Side-chain substitutions in a minibinder against a RelE/StbE family toxin

The target was an mRNA interferase toxin of the RelE/StbE family, part of a type II toxin-antitoxin system from Turicimonas muris.

Target sequence: MKEFVASSRLKKDIKLAKKRHKDLTLFKEIVRLLMSEQPLPASVKDHLLIGNWAGYRELHLEPDFLFIYENRPEQIYGIRLGSHSDLF

Starting sequence of the 69-residue minibinder: QPLTPEESVRANRIPPDGSDEALKKLPKKVFKKFVKGFKELYKKMPEKFTEQDLKNFKEFIKKYKEVNQ

Modelled complex:
């Protein structure tokens, strides 16, 4: 089971999402699945990023609610959480 | 708003499933650049890719060619 480590920016992103009344139930489930190295639901469209984001992964909690993370050997490193406009 | 295939590829992501109409609008030059970048990353960092990543990439190429013959 991998450790979950949240970046400082992700912690702020989560706080903002709560303030915006986003439902974080699926996010918490996804983090648990990632830590236990279990398959993710196909509906979240988890995928590898290339180019400037090479080595990071992105998935969709909602069509415009994204989680960006890095899958490291011993940890899941959470990078960002938010809309496309928030993150890009 | 979910990204179109063109927006996805320009953001360095494989487009989501089921976007046939949007695939027709993806310029060939942009598609080719994405394919090249994906292959280069795989060559450098094969351990970062899952089997599903490779399957999705192959399906994306196949579907793009079918839609844009």
């Amino acid at each position: 089971m991998k450790e979950f480590v949240a970046s400082s920016r992700l912690k702020k992103d989560i706080k903002l999402a709560k303030k915006r009344h986003k439902d974080l139930t699926l996010f918490k489930e996804i983090v648990r699945l990632l830590m236990s190295e279990q398959p993710l639901p196909a509906s979240v469209k988890d995928h590898l990023l290339i180019g400037n984001w090479a080595g990071y992964r992105e998935l969709h909690l909602e069509p415009d609610f994204l989680f960006i993370y890095e899958n490291r050997p011993e940890q899941i490193y959470g990078i960002r959480l938010g809309s496309h406009s928030d993150l890009f | 708003q979910p990204l179109t295939p063109e927006e996805s590829v320009r953001a360095n992501r494989i487009p989501p499933d089921g976007s046939d109409e949007a695939l027709k609008k993806l310029p060939k030059k942009v598609f080719k650049k994405f394919v090249k970048g994906f292959k280069e990353l795989y060559k450098k960092m094969p351990e970062k890719f899952t089997e599903q990543d490779l399957k999705n990439f192959k399906e994306f190429i196949k579907k793009y060619k079918e839609v844009n013959q």

The site on the target comprised strand residues H47, L48, L49, G55, R57, H60, E70 and N71, loop residues K45, I50, G51, N52, A54 and F88, and the helical residue H84. All structures and effects on binding described here came from calculation, not experiment.

Each trial altered the best design so far, called the reference, and was judged against it. A substitution was carried forward only when the variant became the new reference. The first reference was the starting design, which the model could not place on the target with confidence.

Trial 1. The paired substitution K48->F + F49->E, in a binder loop, reduced predicted binding. It replaced a positive side chain with an aromatic ring, and the neighbouring ring with a negative side chain. Neither design had a reliable pose, so contacts could not explain the loss, and neither substitution could be blamed alone.

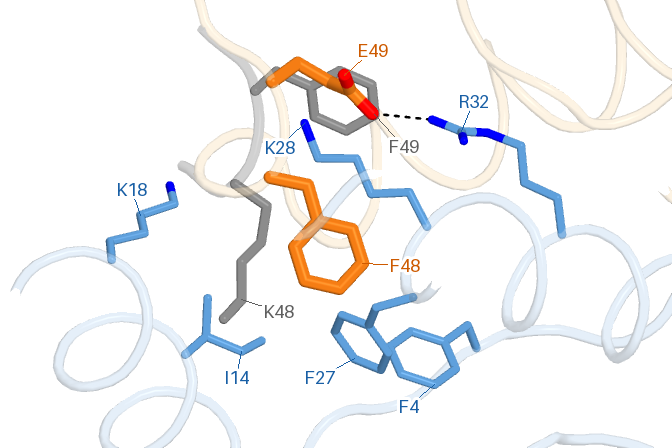
Binder K48->F + F49->E near target F4, I14, K18, F27, K28 and R32, with the old binder laid onto the new pose, old side chains in gray, new ones in orange and target residues in blue. Dashes in these pictures mark polar contacts in a single prediction; the description keeps to bonds found in a majority of the models.

Trial 2. With K48->T alone, the design was less likely to bind, by the model. Threonine is short, branched and neutral, so the loop lost both the reach and the charge of lysine. The binder's placement remained uncertain, leaving open which property mattered, and the lysine was retained.

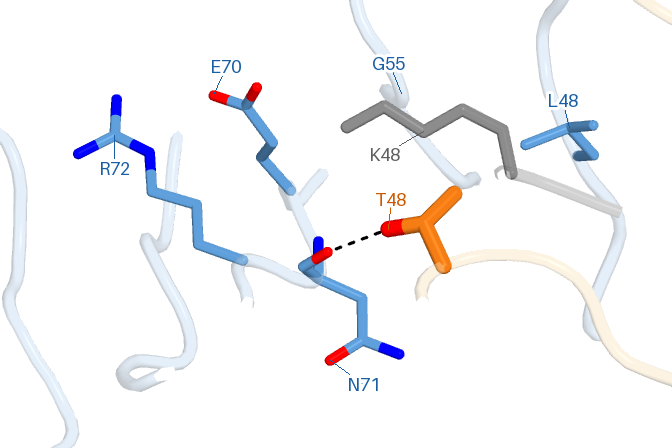
Binder K48->T with target L48, G55, E70, N71 and R72.

Trial 3. Predicted affinity decreased with L41->Y, in helix 3 of the binder. Tyrosine is bulkier and more polar than leucine, but without a dependable pose for either design, the effect could not be traced to a contact. The starting design remained the reference.

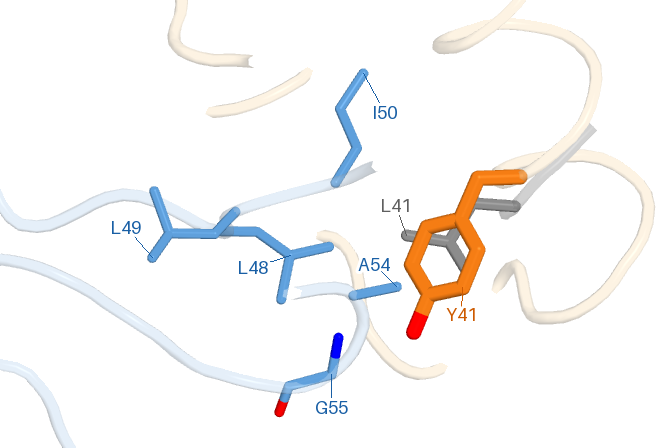
Binder L41->Y with target L48, L49, I50, A54 and G55.

Trial 4. The substitution F34->Y, also in helix 3, improved predicted binding. The model now settled on a pose, in which binder Y34 rested against target I50. An aromatic ring is a suitable partner for the hydrocarbon side chain of isoleucine. Phenylalanine has such a ring too, however, so this contact did not explain why adding a hydroxyl helped. The variant became the reference.

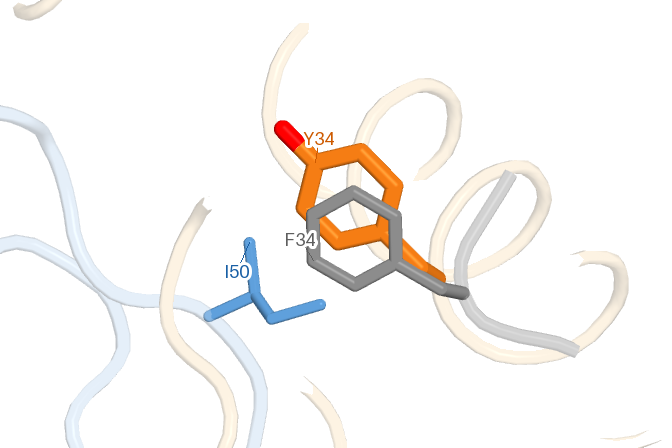
Binder F34->Y beside target I50.

Trial 5. With R10->L, in helix 1, computed binding went up sharply. Neither side chain made a lasting contact with the target, but the binder shifted. Its L3 now lay against target G51, and its S8 formed hydrogen bonds with target N52, including the backbone. Binder N12 stopped packing against target I50 and G51, and binder R13 lost a salt bridge to target E58. The benefit was presumably indirect, perhaps arising from the way helix 1 was seated. L10 was carried forward.

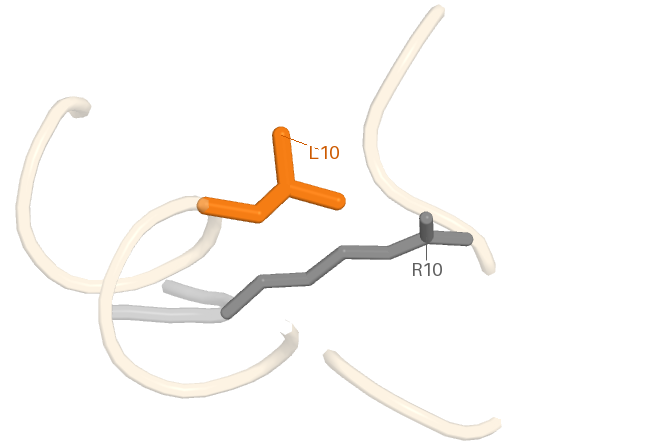
Binder R10->L, with no target residue near enough to be drawn.

Trial 6. The loop substitution K48->L made the design far less likely to bind, by the model. In the reference, K48 formed a salt bridge with target E70 and a hydrogen bond to the backbone of target N71, while its own backbone bonded to target R57. With leucine, the binder could no longer be placed reliably. The long, positively charged side chain probably served as an anchor, a reading consistent with the earlier losses when threonine or phenylalanine stood here. K48 was kept.

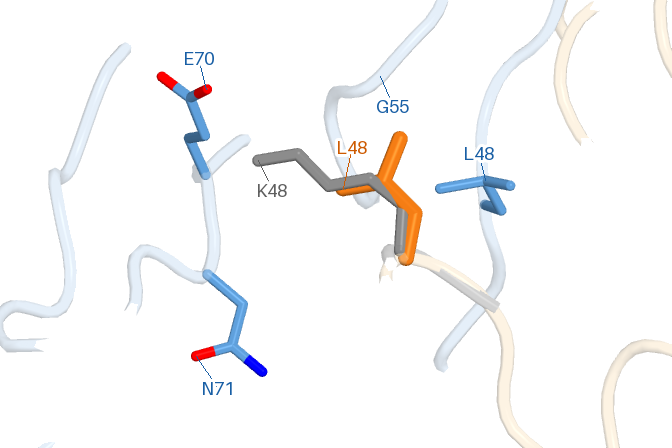
Binder K48->L laid onto the earlier design's pose, with target L48, G55, E70 and N71.

Trial 7. Predicted affinity decreased greatly with S8->Y, in helix 1. Serine had hydrogen-bonded to target N52 and its backbone, whereas tyrosine merely leaned on that residue. Binder K48 gained packing against target L48, but binder L3, V9 and F38 lost theirs against target G51, F88 and I50, respectively. Tyrosine holds its hydroxyl much farther from the backbone than serine does, and its ring probably prevented a close approach to the target loop. The reference stood.

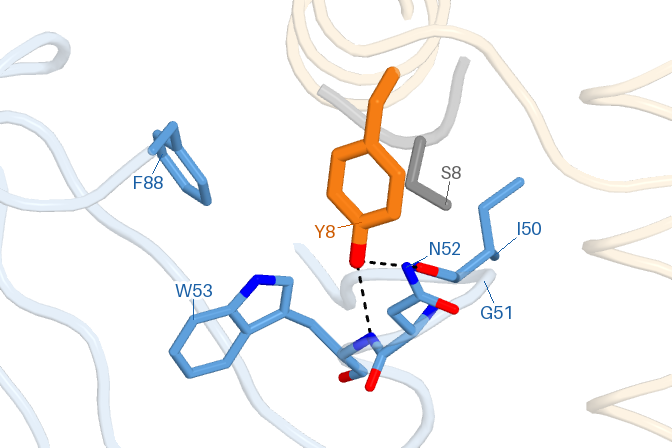
Binder S8->Y with target I50, G51, N52, W53 and F88.

Trial 8. When N12->Y + R13->N was introduced into helix 1, the modelled interface deteriorated markedly. Binder N12 had packed against target L49, hydrogen-bonded to the backbone of I50 and bonded through its own backbone to H47. Binder R13 had both packed against and hydrogen-bonded to target H84. In the shifted pose of the variant, Y12 met H84 instead, and N13 had no consistent partner. Binder S8 also lost its bonds to target N52, and V9 its packing against target F88. The damage could not be apportioned between the substitutions, and both were discarded.

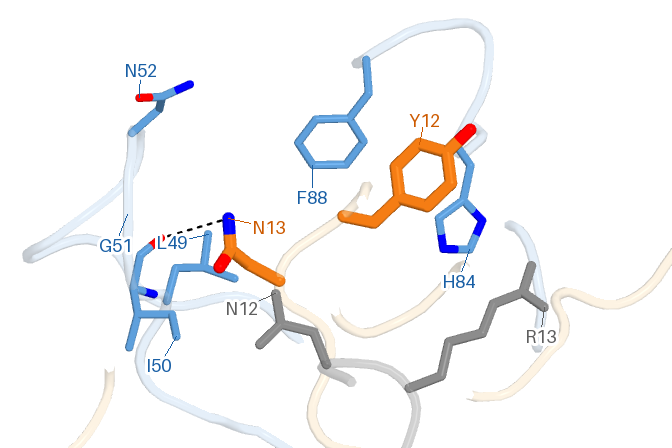
Binder N12->Y + R13->N, with the old binder laid onto the new pose, beside target L49, I50, G51, N52, H84 and F88.

Trial 9. In helix 4, D53->S sent computed binding steeply down. The aspartate had formed a salt bridge with target R57, which a short, neutral serine cannot reproduce, and the variant had no trustworthy pose. As with binder K48, a charge pair appeared to help fix the binder's position. D53 stayed.

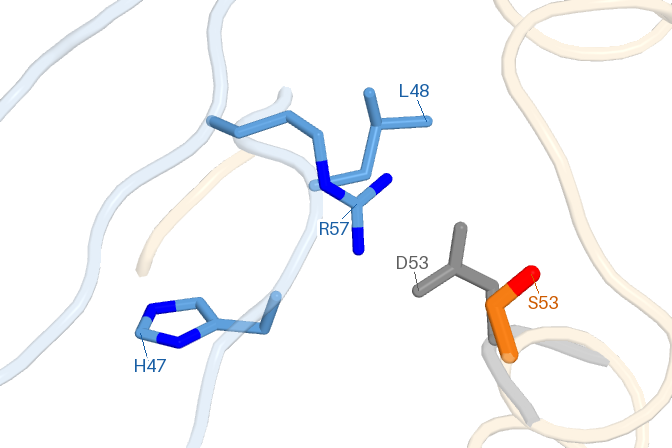
Binder D53->S laid onto the earlier design's pose, with target H47, L48 and R57.

Trial 10. When P15->M + P16->V was introduced into helix 1, the modelled interface improved markedly. Neither proline had engaged the target consistently. Now M15 packed against target H47, and V16 against both K45 and H47. Nonpolar side chains can cover a histidine ring and the hydrocarbon stem of a lysine, and removing prolines restores backbone NH groups that may steady a helix. Either effect, at either position, could have contributed. Both substitutions entered the reference.

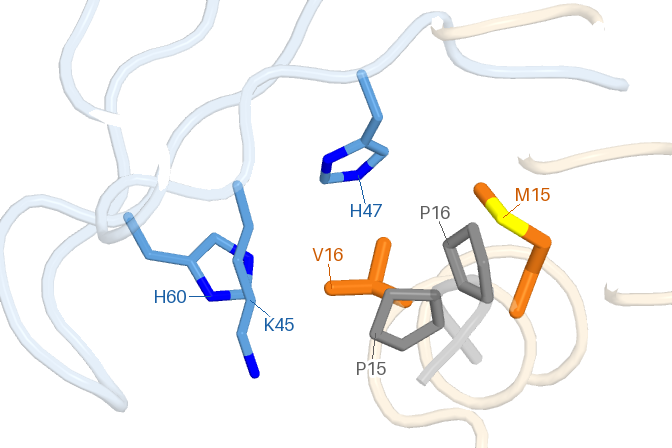
Binder P15->M + P16->V, with the old binder laid onto the new pose, beside target K45, H47 and H60.

Trial 11. Predicted binding was essentially unchanged by G37->E, in helix 3. Glycine had only grazed target I50, and glutamate brushed I50 and G51, while binder L3 lost its packing against I50. The new carboxylate found no charged partner, which suggested a peripheral position with room to spare but little to gain. The substitution was not adopted.

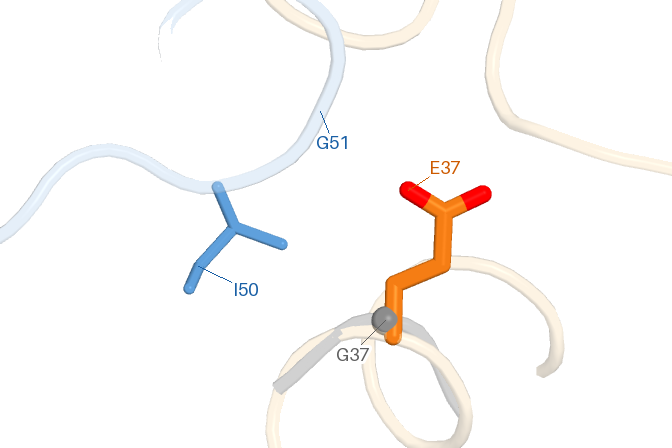
Binder G37->E with target I50 and G51.

Trial 12. With R13->K, in helix 1, the design was about as likely to bind as the reference, by the model. Lysine preserved the packing against target H84 but not the hydrogen bond, and binder K48 gained a contact with target G55. The hydrogen bond therefore seemed to contribute little. The reference kept R13.

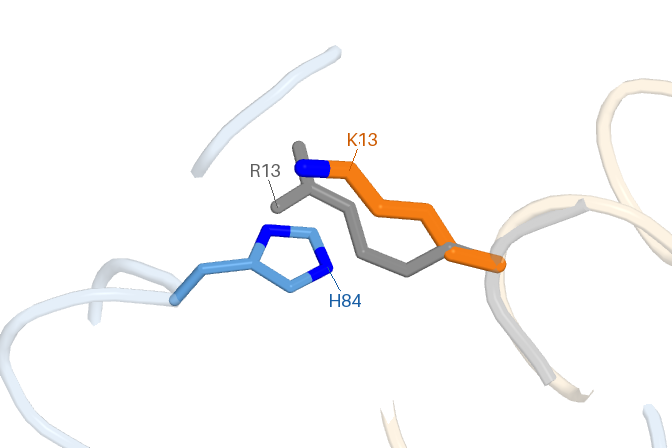
Binder R13->K beside target H84.

Trial 13. At the same position, R13->M left predicted affinity about level. Methionine also lay against target H84, with neither a charge nor a hydrogen bond. Arginine, lysine and methionine share a long, flexible stem, so reaching the histidine was probably what counted. The shorter asparagine had not maintained that contact, although it was tested only alongside another substitution. The reference did not change.

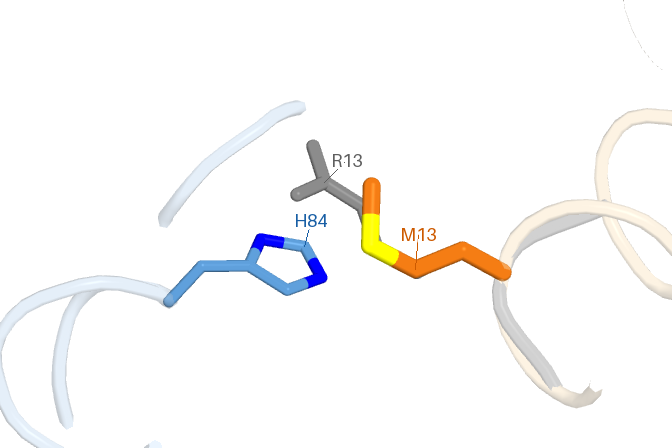
Binder R13->M beside target H84.

Trial 14. Computed binding went down with V16->R, in helix 1. Arginine retained the packing against target K45 and H47 and added both packing and a hydrogen bond with target H60, while binder R13 lost its hydrogen bond to target H84. These contacts did not readily explain the decline, since that bond had already appeared dispensable. Placing a positive charge near target K45, or immobilizing a flexible side chain, may have cost more than the new contacts returned. V16 was retained.

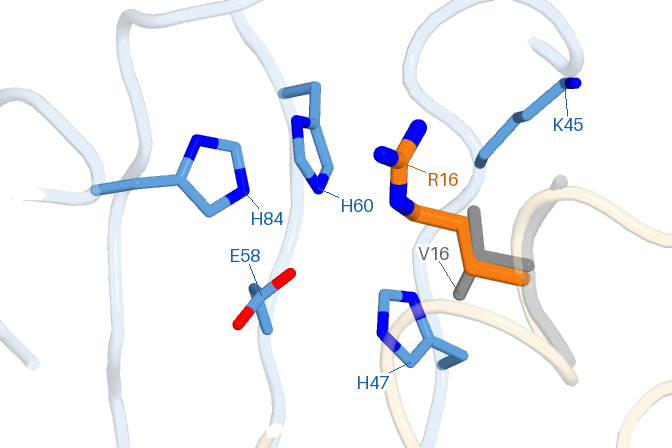
Binder V16->R with target K45, H47, E58, H60 and H84.

Trial 15. Made on its own, N12->Y greatly reduced predicted binding. Tyrosine still packed against target L49 and bonded to the backbone of I50, and it also reached H47. The losses lay elsewhere: binder L3 parted from target G51, S8 lost its bond to the backbone of target N52, and V16 lost its packing against target H47. The larger ring apparently kept its own contacts at the expense of its neighbours. It was thus unfavourable even with binder R13 intact, and N12 stayed.

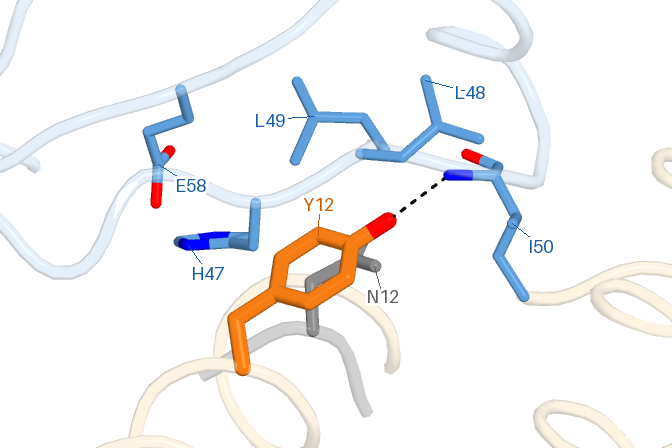
Binder N12->Y with target H47, L48, L49, I50 and E58.

Trial 16. The reversion Y34->F, in helix 3, made little difference to computed binding. Either ring packed against target I50. Binder D17 gained a salt bridge to target K45, and binder K48 and D53 gained, respectively, packing against target L48 and a hydrogen bond to its backbone. Meanwhile, binder L3 and M15 lost their packing against target I50 and H47, respectively. The hydroxyl that had helped the starting design seemed unnecessary in this background, showing how the value of a substitution can depend on the rest of the sequence. Y34 remained in the reference.

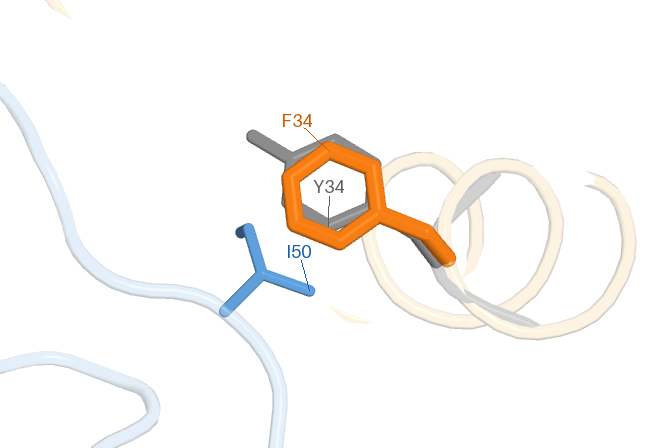
Binder Y34->F beside target I50.

Trial 17. Near the start of helix 1, P5->R left predicted binding about the same. Arginine kept the contact that proline had made with target N52 and added one with target W53, against which binder S8 and V9 now also packed. The contacts did not reveal why this broader coverage brought no clear benefit, and the substitution was set aside.

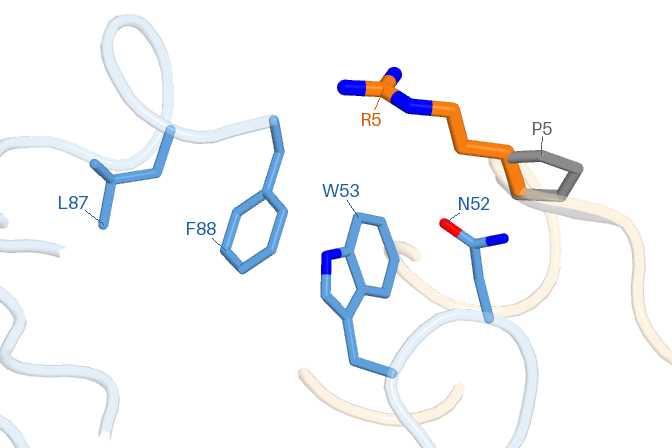
Binder P5->R with target N52, W53, L87 and F88.

Trial 18. Predicted affinity held roughly steady with T50->E, in a binder loop. Threonine had scarcely reached target R57, whereas glutamate packed against it and formed a salt bridge. However, the new negative charge also lay close to target D46, and binder K48 lost its backbone hydrogen bond to R57. Repulsion and the lost bond plausibly cancelled the attraction. T50 was kept.

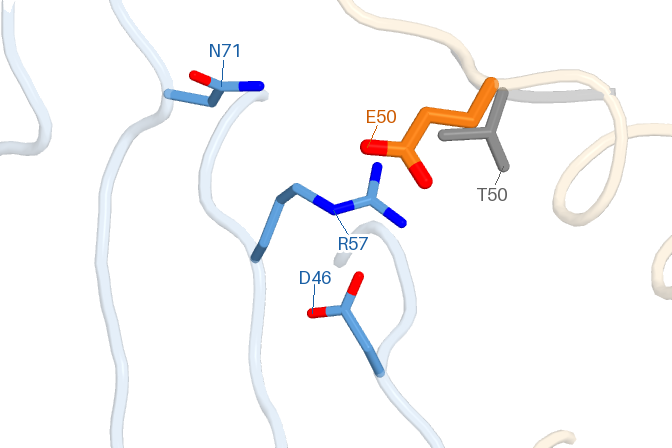
Binder T50->E with target D46, R57 and N71.

The best design overall was the reference established in trial 10, carrying R10->L + P15->M + P16->V + F34->Y. By the model, it was far more likely to bind than the starting design, and its interface was predicted with confidence.

Final sequence: QPLTPEESVLANRIMVDGSDEALKKLPKKVFKKYVKGFKELYKKMPEKFTEQDLKNFKEFIKKYKEVNQ

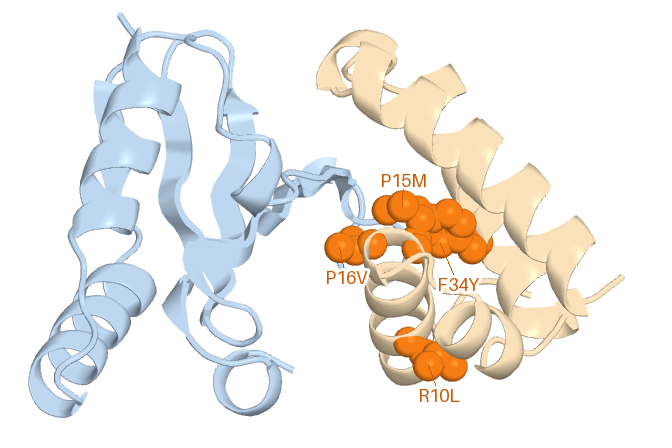
The whole final complex, with the target in pale blue, the binder in pale orange and the side chains that differ from the start as orange spheres.

Against this target, the predictions favoured charge pairs combined with a close fit around the target's I50 to N52 loop. The charged anchors were a lysine at binder position 48, facing target E70, and an aspartate at 53, facing target R57. Small polar side chains at binder positions 8 and 12 supplied hydrogen bonds to the target backbone at N52 and I50.

Packing made up the rest of the modelled interface. An aromatic ring at binder position 34 joined L3 and F38 around target I50, and a long side chain at 13, charged or not, reached target H84. Binder V9, L41 and F49 met target F88, A54 and L48, respectively. Methionine and valine at 15 and 16 were jointly preferred to prolines beside target K45 and H47, and leucine was preferred to arginine at 10 despite having no steady partner on the target.

The predictions argued against neutralizing either charged anchor, placing a bulky tyrosine at binder position 8 or 12, or putting arginine at 16. Tyrosine at 41 was also disfavoured, though it was tested only in the starting design. The charged side chains tried at 5, 37 and 50 were tolerated without raising predicted affinity, so preserving the anchors and the close fit counted for more than simply adding contacts.